# Fitting a nanobody to a loop-rich face of a DUF2141 protein

A surface built mostly from loops, with aromatic rings and prolines scattered among charged groups, poses an awkward chemical problem. A partner has to cover the greasy patches without stranding a charge or polar group away from water. The surface here belonged to a DUF2141 domain-containing protein from Sphingomonadales, and the binder was a 120-residue nanobody.

Target sequence: MTITIAGLRNDKGVVQYCAAPRGSAFPDCEGTGVISGSVPISGQSATITLPRLANGEWAIAVFHDRNANGELDTFAGIPREGYGFSRNPGFRPRAPRFDEAVIELAGNANIDIRMRYLF

Starting nanobody: EVQLVESGGGLVQPGGSLRLSCTTSTSLDYIYAMGWYRQAPGKQRELVASITIFFPKKYADSMKGRFTISRDNARNTVFLEMNNLTTEDTAVYYCNALPFLESPSVGQYWGQGTQVTVSS

Predicted starting complex, target first:
């Protein structure tokens, strides 16, 4: 699976990601079977390559961690980091459910994710 | 409107542990980020830890390894486990929440705070 990240606000920090299988606690990316990691930003885009991902149903979440040292942006105490999900669901005043982001993987896949920033 | 209720503060001896809880009036699915802040007398409020719905827990550098933030979606609760406390950890601890909003001008919500006192 190759994931192309677009709409990054700048090249500061990294993109962090998780790939969550069906039955996980998506969008919570801490759990059994969740594959996570980070990739560098180049030219306000990023590419995530997961060549050994098992076939099946997955939901992908990405996060622009502008403070690569793990510190939250503390200006006014408001997180200023961007996020995105597989299938690019429209804005809702809640996190997407698994079925709103689900991708069926059978062999190779190319996934485009557009970043969203609340601020 | 999101209401936040902190609990679990109190008096503890140095080296002791406490677990703070912050319960929200709404499902955590509607909350993008939650955090714990603290304010000691005569000091500015400072970030202790934060958790977003998806991504990595964040800690102030001085608290790494001693404090753990976690969430329980079924209980609409975020926890702060504090270990190996020192007198420098004495403060009022505040929970805050940033909901999923289309406009950031609505801002974030704060609890009323819970006192933590570390004293021999």
């Amino acid at each position: 699976m190759t994931i192309t990240i677009a709409g990054l606000r700048n090249d500061k920090g990294v993109v962090q990601y998780c790939a969550a299988p069906r039955g996980s606690a998506f969008p919570d990316c801490e759990g059994t079977g969740v594959i996570s990691g980070s990739v560098p930003i180049s030219g306000q885009s990023a590419t995530i390559t997961l060549p050994r991902l098992a076939n099946g149903e997955w939901a992908i979440a990405v996060f622009h961690d502008r403070n690569a040292n793990g510190e939250l942006d503390t200006f006014a105490g408001i997180p200023r980091e961007g996020y995105g999900f597989s299938r690019n669901p429209g804005f809702r005043p809640r996190a997407p459910r698994f079925d709103e982001a689900v991708i069926e993987l059978a062999g190779n896949a190319n996934i485009d994710i557009r970043m969203r920033y609340l601020f | 409107e999101v209401q936040l209720v902190e609990s679990g503060g109190g008096l503890v001896q140095p080296g002791g542990s406490l677990r703070l809880s912050c319960t929200t009036s709404t499902s955590l699915d509607y909350i993008y980020a939650m955090g714990w802040y603290r304010q000691a007398p005569g000091k500015q409020r400072e970030l202790v830890a934060s958790i977003t719905i998806f991504f990595p827990k964040k800690y102030a550098d001085s608290m790494k390894g001693r404090f753990t933030i976690s969430r329980d979606n079924a209980r609409n609760t975020v926890f702060l486990e504090m270990n190996n406390l020192t007198t420098e950890d004495t403060a009022v601890y505040y929970c805050n929440a940033l909901p999923f909003l289309e406009s950031p001008s609505v801002g974030q919500y704060w609890g009323q705070g819970t006192q933590v006192t570390v004293s021999s």

All structures and effects on binding described here came from prediction, and none from a laboratory test. Residues are numbered sequentially along each chain, without an antibody numbering scheme. Each design was compared with the parent sequence, meaning the best one found up to that point. The first parent was the starting nanobody, which could not be placed reliably on the target.

## L101->F + P104->N

The L101->F + P104->N variant was predicted to bring neither gain nor loss. It added an aromatic ring to CDR3 and replaced a rigid proline with a polar residue, but the binding mode remained uncertain and the parent sequence was retained.

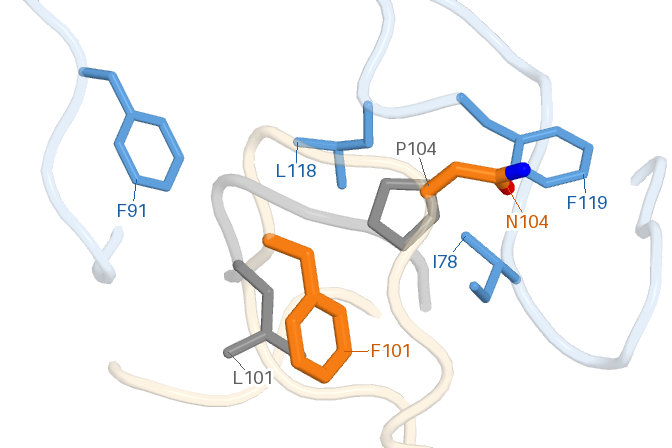
L101->F + P104->N near target I78, F91, L118 and F119, with old side chains in gray, new ones in orange and target residues in blue. These views use one predicted model apiece and draw its polar contacts as dashes; the text counts only contacts that most of the models share.

## P56->V + L98->K

With P56->V + L98->K, affinity was expected to decrease, and the pair was dropped. Valine freed the CDR2 backbone from a proline ring, while lysine put a charge at a hydrophobic CDR3 position. Without a dependable pose, neither could be singled out.

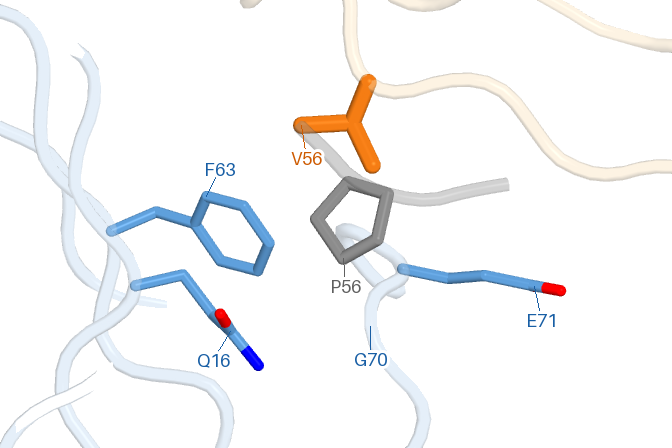
P56->V with target Q16, F63, G70 and E71.

## F100->D + L101->M

Once F100->D + L101->M was introduced, the nanobody became a weaker predicted binder and was set aside. Trading a CDR3 ring for a carboxylate was much the more drastic change, though there were no trustworthy contacts to show that it caused the loss.

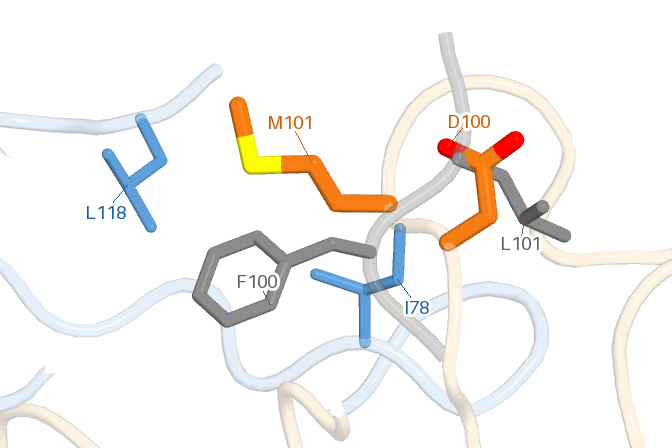
F100->D + L101->M near target I78 and L118, with the old binder laid onto the new pose.

## A33->L + S50->R

A33->L + S50->R had a neutral influence on computed binding. This design did settle into an interpretable pose: L33 in CDR1 lay against target P79, while R50 in CDR2 leaned on target L72 and formed a salt bridge with E81. These sensible contacts brought no overall advantage, and the mutations were not kept.

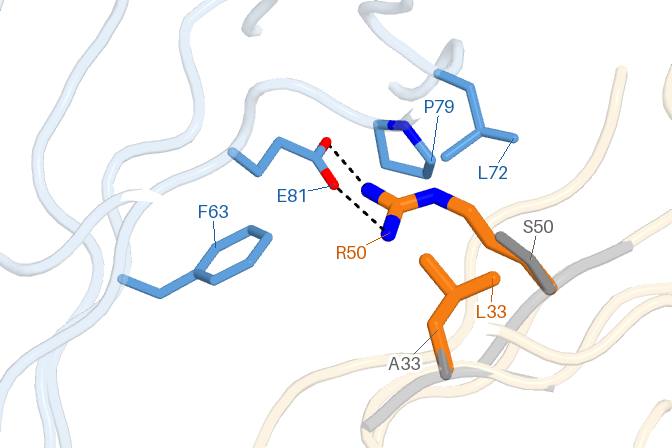
A33->L + S50->R with target F63, L72, P79 and E81.

## Y30->Q + I53->R

The Y30->Q + I53->R variant was modelled to bind about as well as the parent sequence, which stayed in place. Making these CDR1 and CDR2 positions more polar left the nanobody without a defined position on the target.

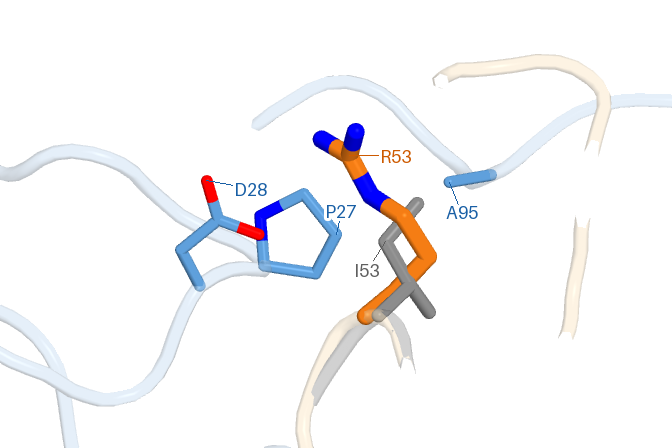
I53->R with target P27, D28 and A95.

## Y30->W + F100->N

Affinity was expected to fall with Y30->W + F100->N, so neither mutation was kept. CDR1 gained a larger ring and CDR3 exchanged one for a small amide. The pose was again unreliable, but this was another loss accompanying removal of the binder's F100.

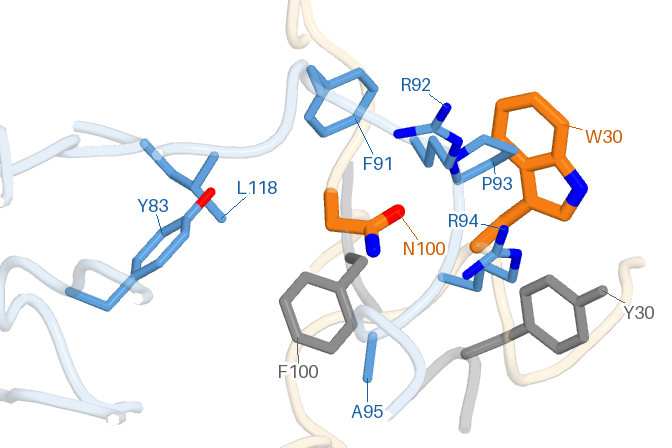
Y30->W + F100->N with target Y83, F91, R92, P93, R94, A95 and L118.

## F54->V + F100->I

With F54->V + F100->I in place, the nanobody was a weaker binder in the prediction and was discarded. Both positions, in CDR2 and CDR3, stayed hydrophobic but lost their flat rings. Shape may therefore have mattered at one or both, although no credible pose supported that reading.

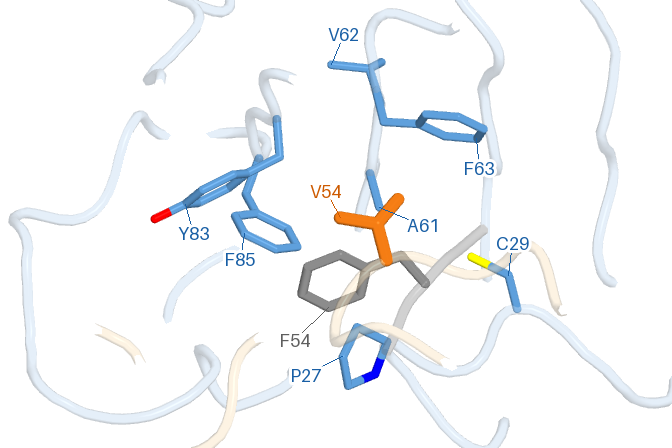
F54->V with target P27, C29, A61, V62, F63, Y83 and F85.

## S50->R + L98->P + L101->N

S50->R + L98->P + L101->N disfavored predicted binding and was not carried forward. The placement was uncertain, so the salt bridge seen earlier for R50 could not be confirmed. Proline restricted the CDR3 backbone and asparagine removed hydrophobic surface, and either might have contributed.

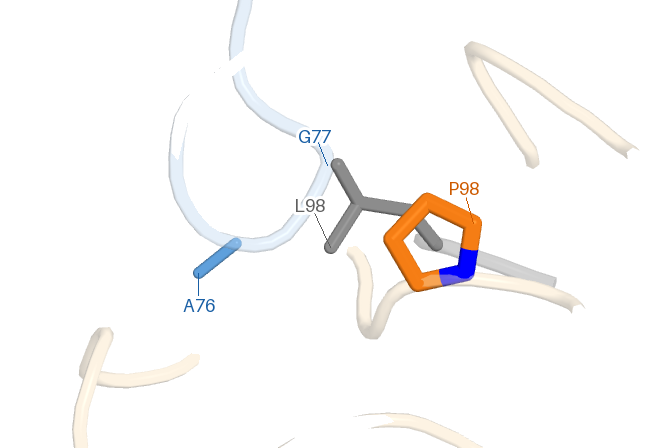
L98->P near target A76 and G77, with the old binder laid onto the new pose.

## I53->F + P104->G

The I53->F + P104->G variant was a keeper, predicted to bind far better, and became the parent sequence. Where there had been no reliable pose, F53 in CDR2 now nestled among target P27, Y83, F85, A95 and P96. Aromatic and proline rings offer broad nonpolar faces that suit a phenyl group.

G104 in CDR3 only grazed target F91 and L118. The contacts pointed to F53 as an anchor, but glycine could also have helped by letting CDR3 bend differently, and the two were not tested separately.

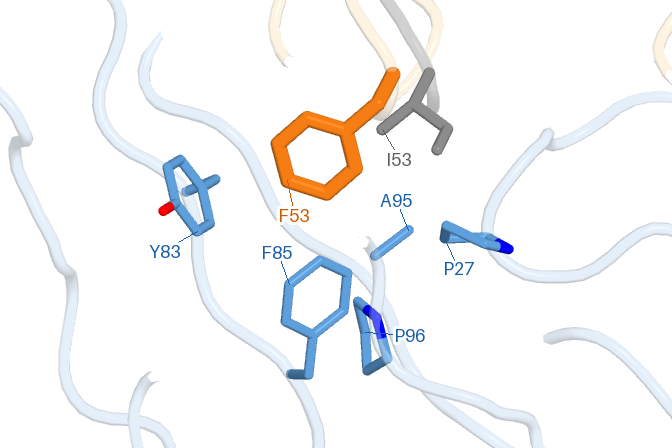
I53->F with target P27, Y83, F85, A95 and P96.

## Y30->F + P56->V

With Y30->F + P56->V, affinity was expected to increase, and this design became the parent sequence. Both positions kept their partners: F30 rested against target R94 as the tyrosine had, and V56 replaced proline against target F63.

The contacts changed elsewhere. Binder Y32, A33 and T52 left target P79, and binder K58 moved against it. Y32 gained a hydrogen bond to the backbone of target E81 and contact with F119. The benefit may have come from this reseating of the loops. P56->V had earlier been part of a losing pair, so its companion mutation or the background evidently mattered.

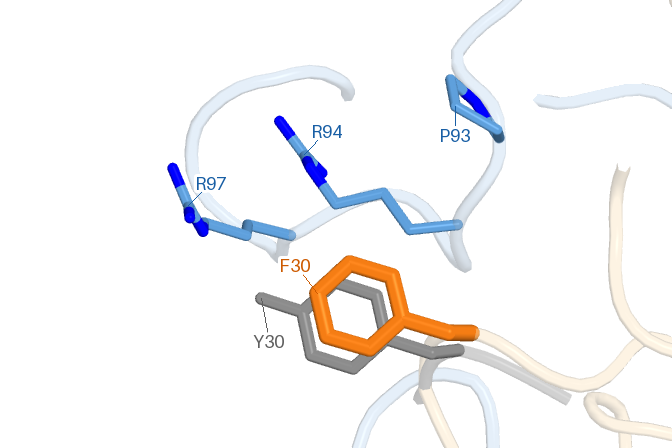
Y30->F with target P93, R94 and R97.

## K58->R + Y59->Q

Once K58->R + Y59->Q was introduced in CDR2, the nanobody was neither tighter nor weaker in the model, and the parent sequence stood. Arginine preserved lysine's salt bridges with target D65 and E81 and its contact with P79, while exchanging L72 for N67. Q59 lost the tyrosine's glancing contact with target G70 and L72, and binder F53 slipped off target P27. Either cation appeared to serve the acidic pair.

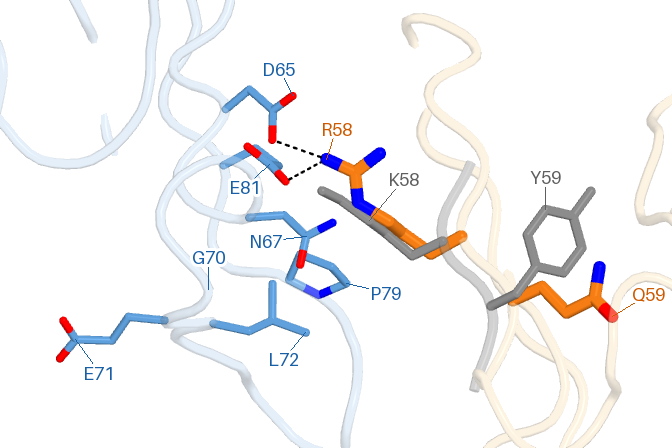
K58->R + Y59->Q with target D65, N67, G70, E71, L72, P79 and E81.

## F55->N + G104->F

F55->N + G104->F disfavored computed binding and was rejected. N55 in CDR2 stayed against target D28, as phenylalanine had, and added hydrogen bonds to D28 and E30. F104 found no lasting partner despite its size, giving up glycine's light contact with target F91 and L118.

Binder Y32 lost target F119 and binder F100 lost L118, although F54, F100 and E102 gained other contacts. The new ring may have disturbed CDR3, or the exposed hydrogen bonds may have offered little over those to water.

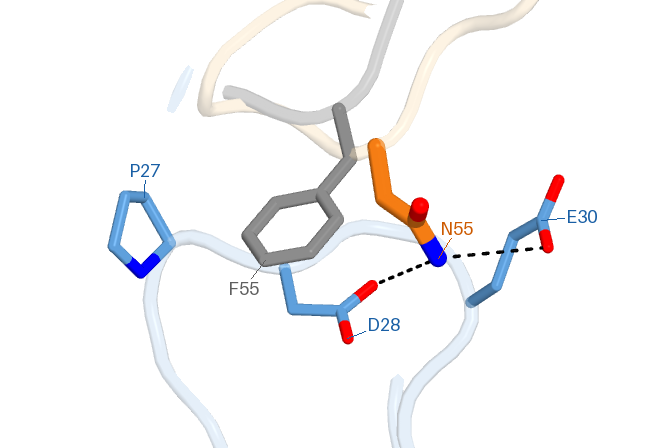
F55->N with target P27, D28 and E30.

## D29->W + L98->V

The D29->W + L98->V variant was predicted to bind worse and was dropped. W29 in CDR1 kept the aspartate's main-chain hydrogen bond with target A95 and added packing against P27 and A95. The shorter V98 still reached target I78. Binder F100 gained target A95 while binder K58 lost P79, changes that did not readily explain the decline.

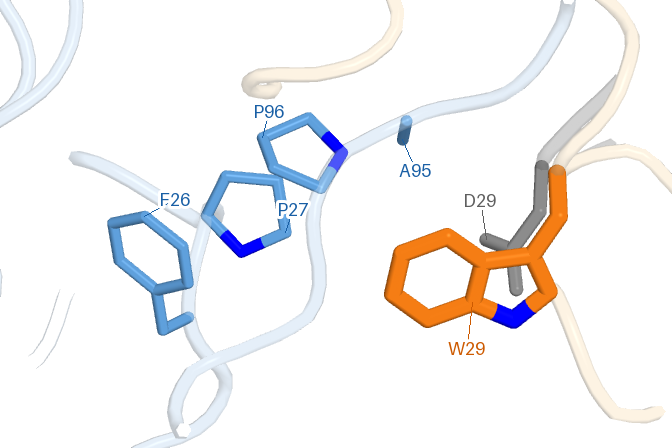
D29->W with target F26, P27, A95 and P96.

## D29->W + Q108->W

Affinity was expected to decrease with D29->W + Q108->W, and the parent sequence was retained. W29 again held the main-chain bond, this time lying along target A95, P96 and R97. In CDR3, W108 covered target A76 and I78, where glutamine had only brushed A76. Binder L98 and F100 also gained contacts.

More contact thus came with a poorer result. Its presence in both losing pairs cast suspicion on D29->W, though it was never tested alone.

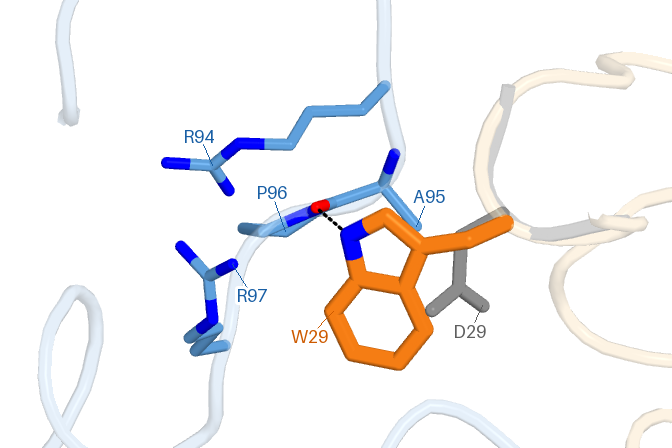
D29->W with target R94, A95, P96 and R97.

## V56->P + Y59->F + L98->V

Once V56->P + Y59->F + L98->V was introduced, the nanobody became a far weaker predicted binder and was discarded. The whole pose shifted. P56 still met target F63, but F59 only skimmed G70, losing tyrosine's faint touch on L72. V98 had just marginal contact with target I78 and P79, where leucine had sat firmly against I78.

Binder Y32 lost target F119 and binder K58 lost P79, undoing part of the reseating that had accompanied V56. Restoring proline may have been responsible, but V98 had also appeared in an earlier loss.

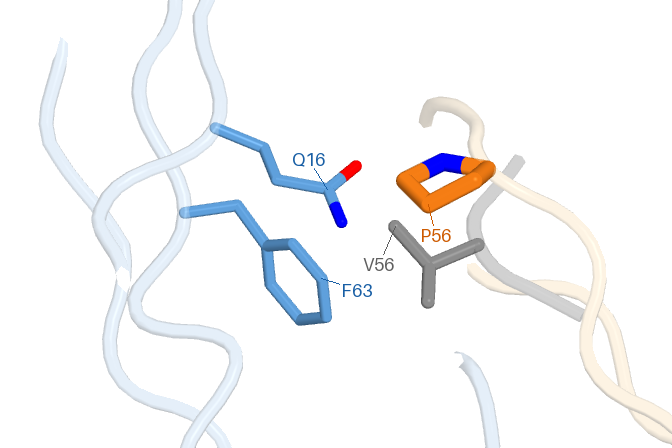
V56->P with target Q16 and F63.

## F53->S + F100->E

F53->S + F100->E strongly disfavored predicted binding and was rejected. In the parent sequence, F53 had sat against target P27, Y83, F85 and A95, and F100 against F91, P93, R94 and L118. With both rings gone, the pose could no longer be defined. Serine was presumably too small for the first patch and glutamate too polar for the second, even with target R94 nearby, but their shares of the loss were unknown.

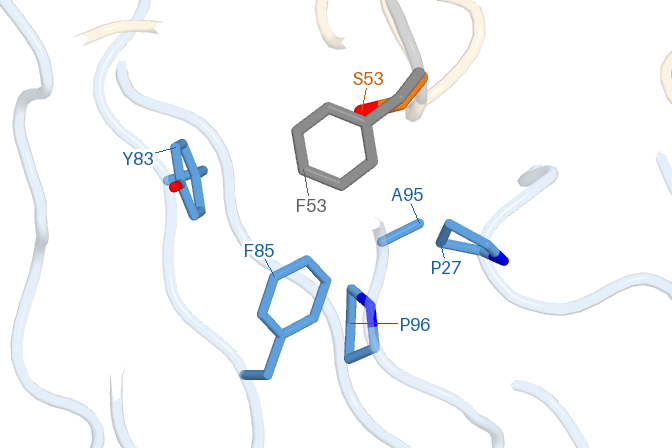
F53->S with target P27, Y83, F85, A95 and P96, the variant laid onto the earlier design's pose.

## L98->I + F100->W + Q108->E

The L98->I + F100->W + Q108->E variant was predicted to bind better and was kept. W100 retained phenylalanine's contacts with target F91, P93, R94 and L118, extended to A95, and formed a hydrogen bond with Y83. An indole suited this spot because it offered both a wider face and an NH donor.

I98 touched target I78 more lightly than leucine had, and E108 lost glutamine's slight contact with A76. In the framework, Q44 gained target F75, and L47 gained packing and a main-chain hydrogen bond with T74, while K58 in CDR2 lost P79. W100 was the most visible explanation, although it was not isolated.

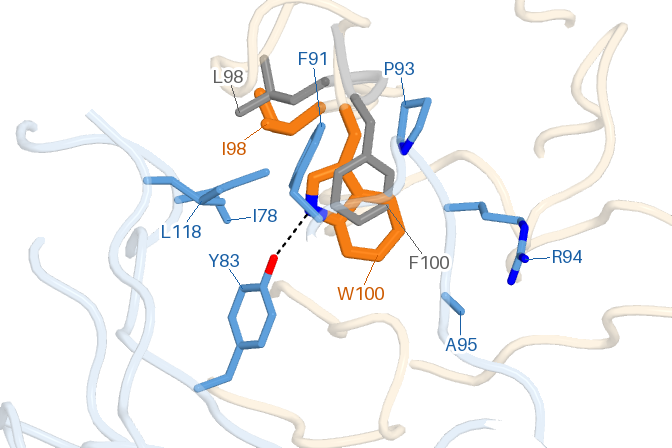
L98->I + F100->W with target I78, Y83, F91, P93, R94, A95 and L118.

## What the target asked of a binder

That last design was the best overall, with a confidently modelled interface and far better predicted binding than the start. It carried Y30->F + I53->F + P56->V + L98->I + F100->W + P104->G + Q108->E.

Final nanobody: EVQLVESGGGLVQPGGSLRLSCTTSTSLDFIYAMGWYRQAPGKQRELVASITFFFVKKYADSMKGRFTISRDNARNTVFLEMNNLTTEDTAVYYCNAIPWLESGSVGEYWGQGTQVTVSS

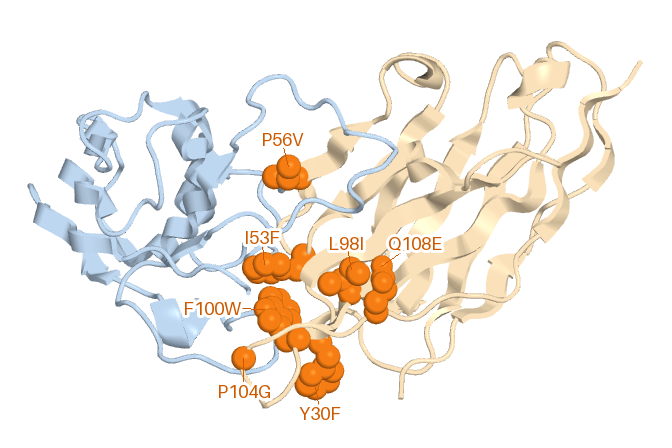
The whole final complex, with the target in pale blue, the binder in pale orange and side chains that differ from the start as orange spheres.

The predictions favored aromatic anchors on either side of target Y83 and A95: phenylalanine at binder position 53, reaching P27 and F85, and tryptophan at 100, reaching F91, P93, R94 and L118. Around them, binder F54 and V56 covered target F63, F30 lay against R94, and Y32 and V106 met R80 and L118.

The target's acidic residues were matched by cations. Binder K58 paired with D65 and E81, where arginine also appeared acceptable, K57 with E30, and K64 with E71. Binder D61 sat close to target E71, a possible repulsion left untested. Main-chain hydrogen bonds from binder D29, L47, F54 and Y59 tied down the target's loops, and framework Y37, Q44 and L47 held the stretch from L72 to I78.

The predictions argued against giving up the rings at binder positions 53 and 100. Less firmly, because mutations always came in groups, they favored valine at 56, leucine or isoleucine at 98 and glycine at 104, and disfavored tryptophan at 29. Extra bulk or hydrogen bonds at the edge of the site did not by themselves signal better predicted binding.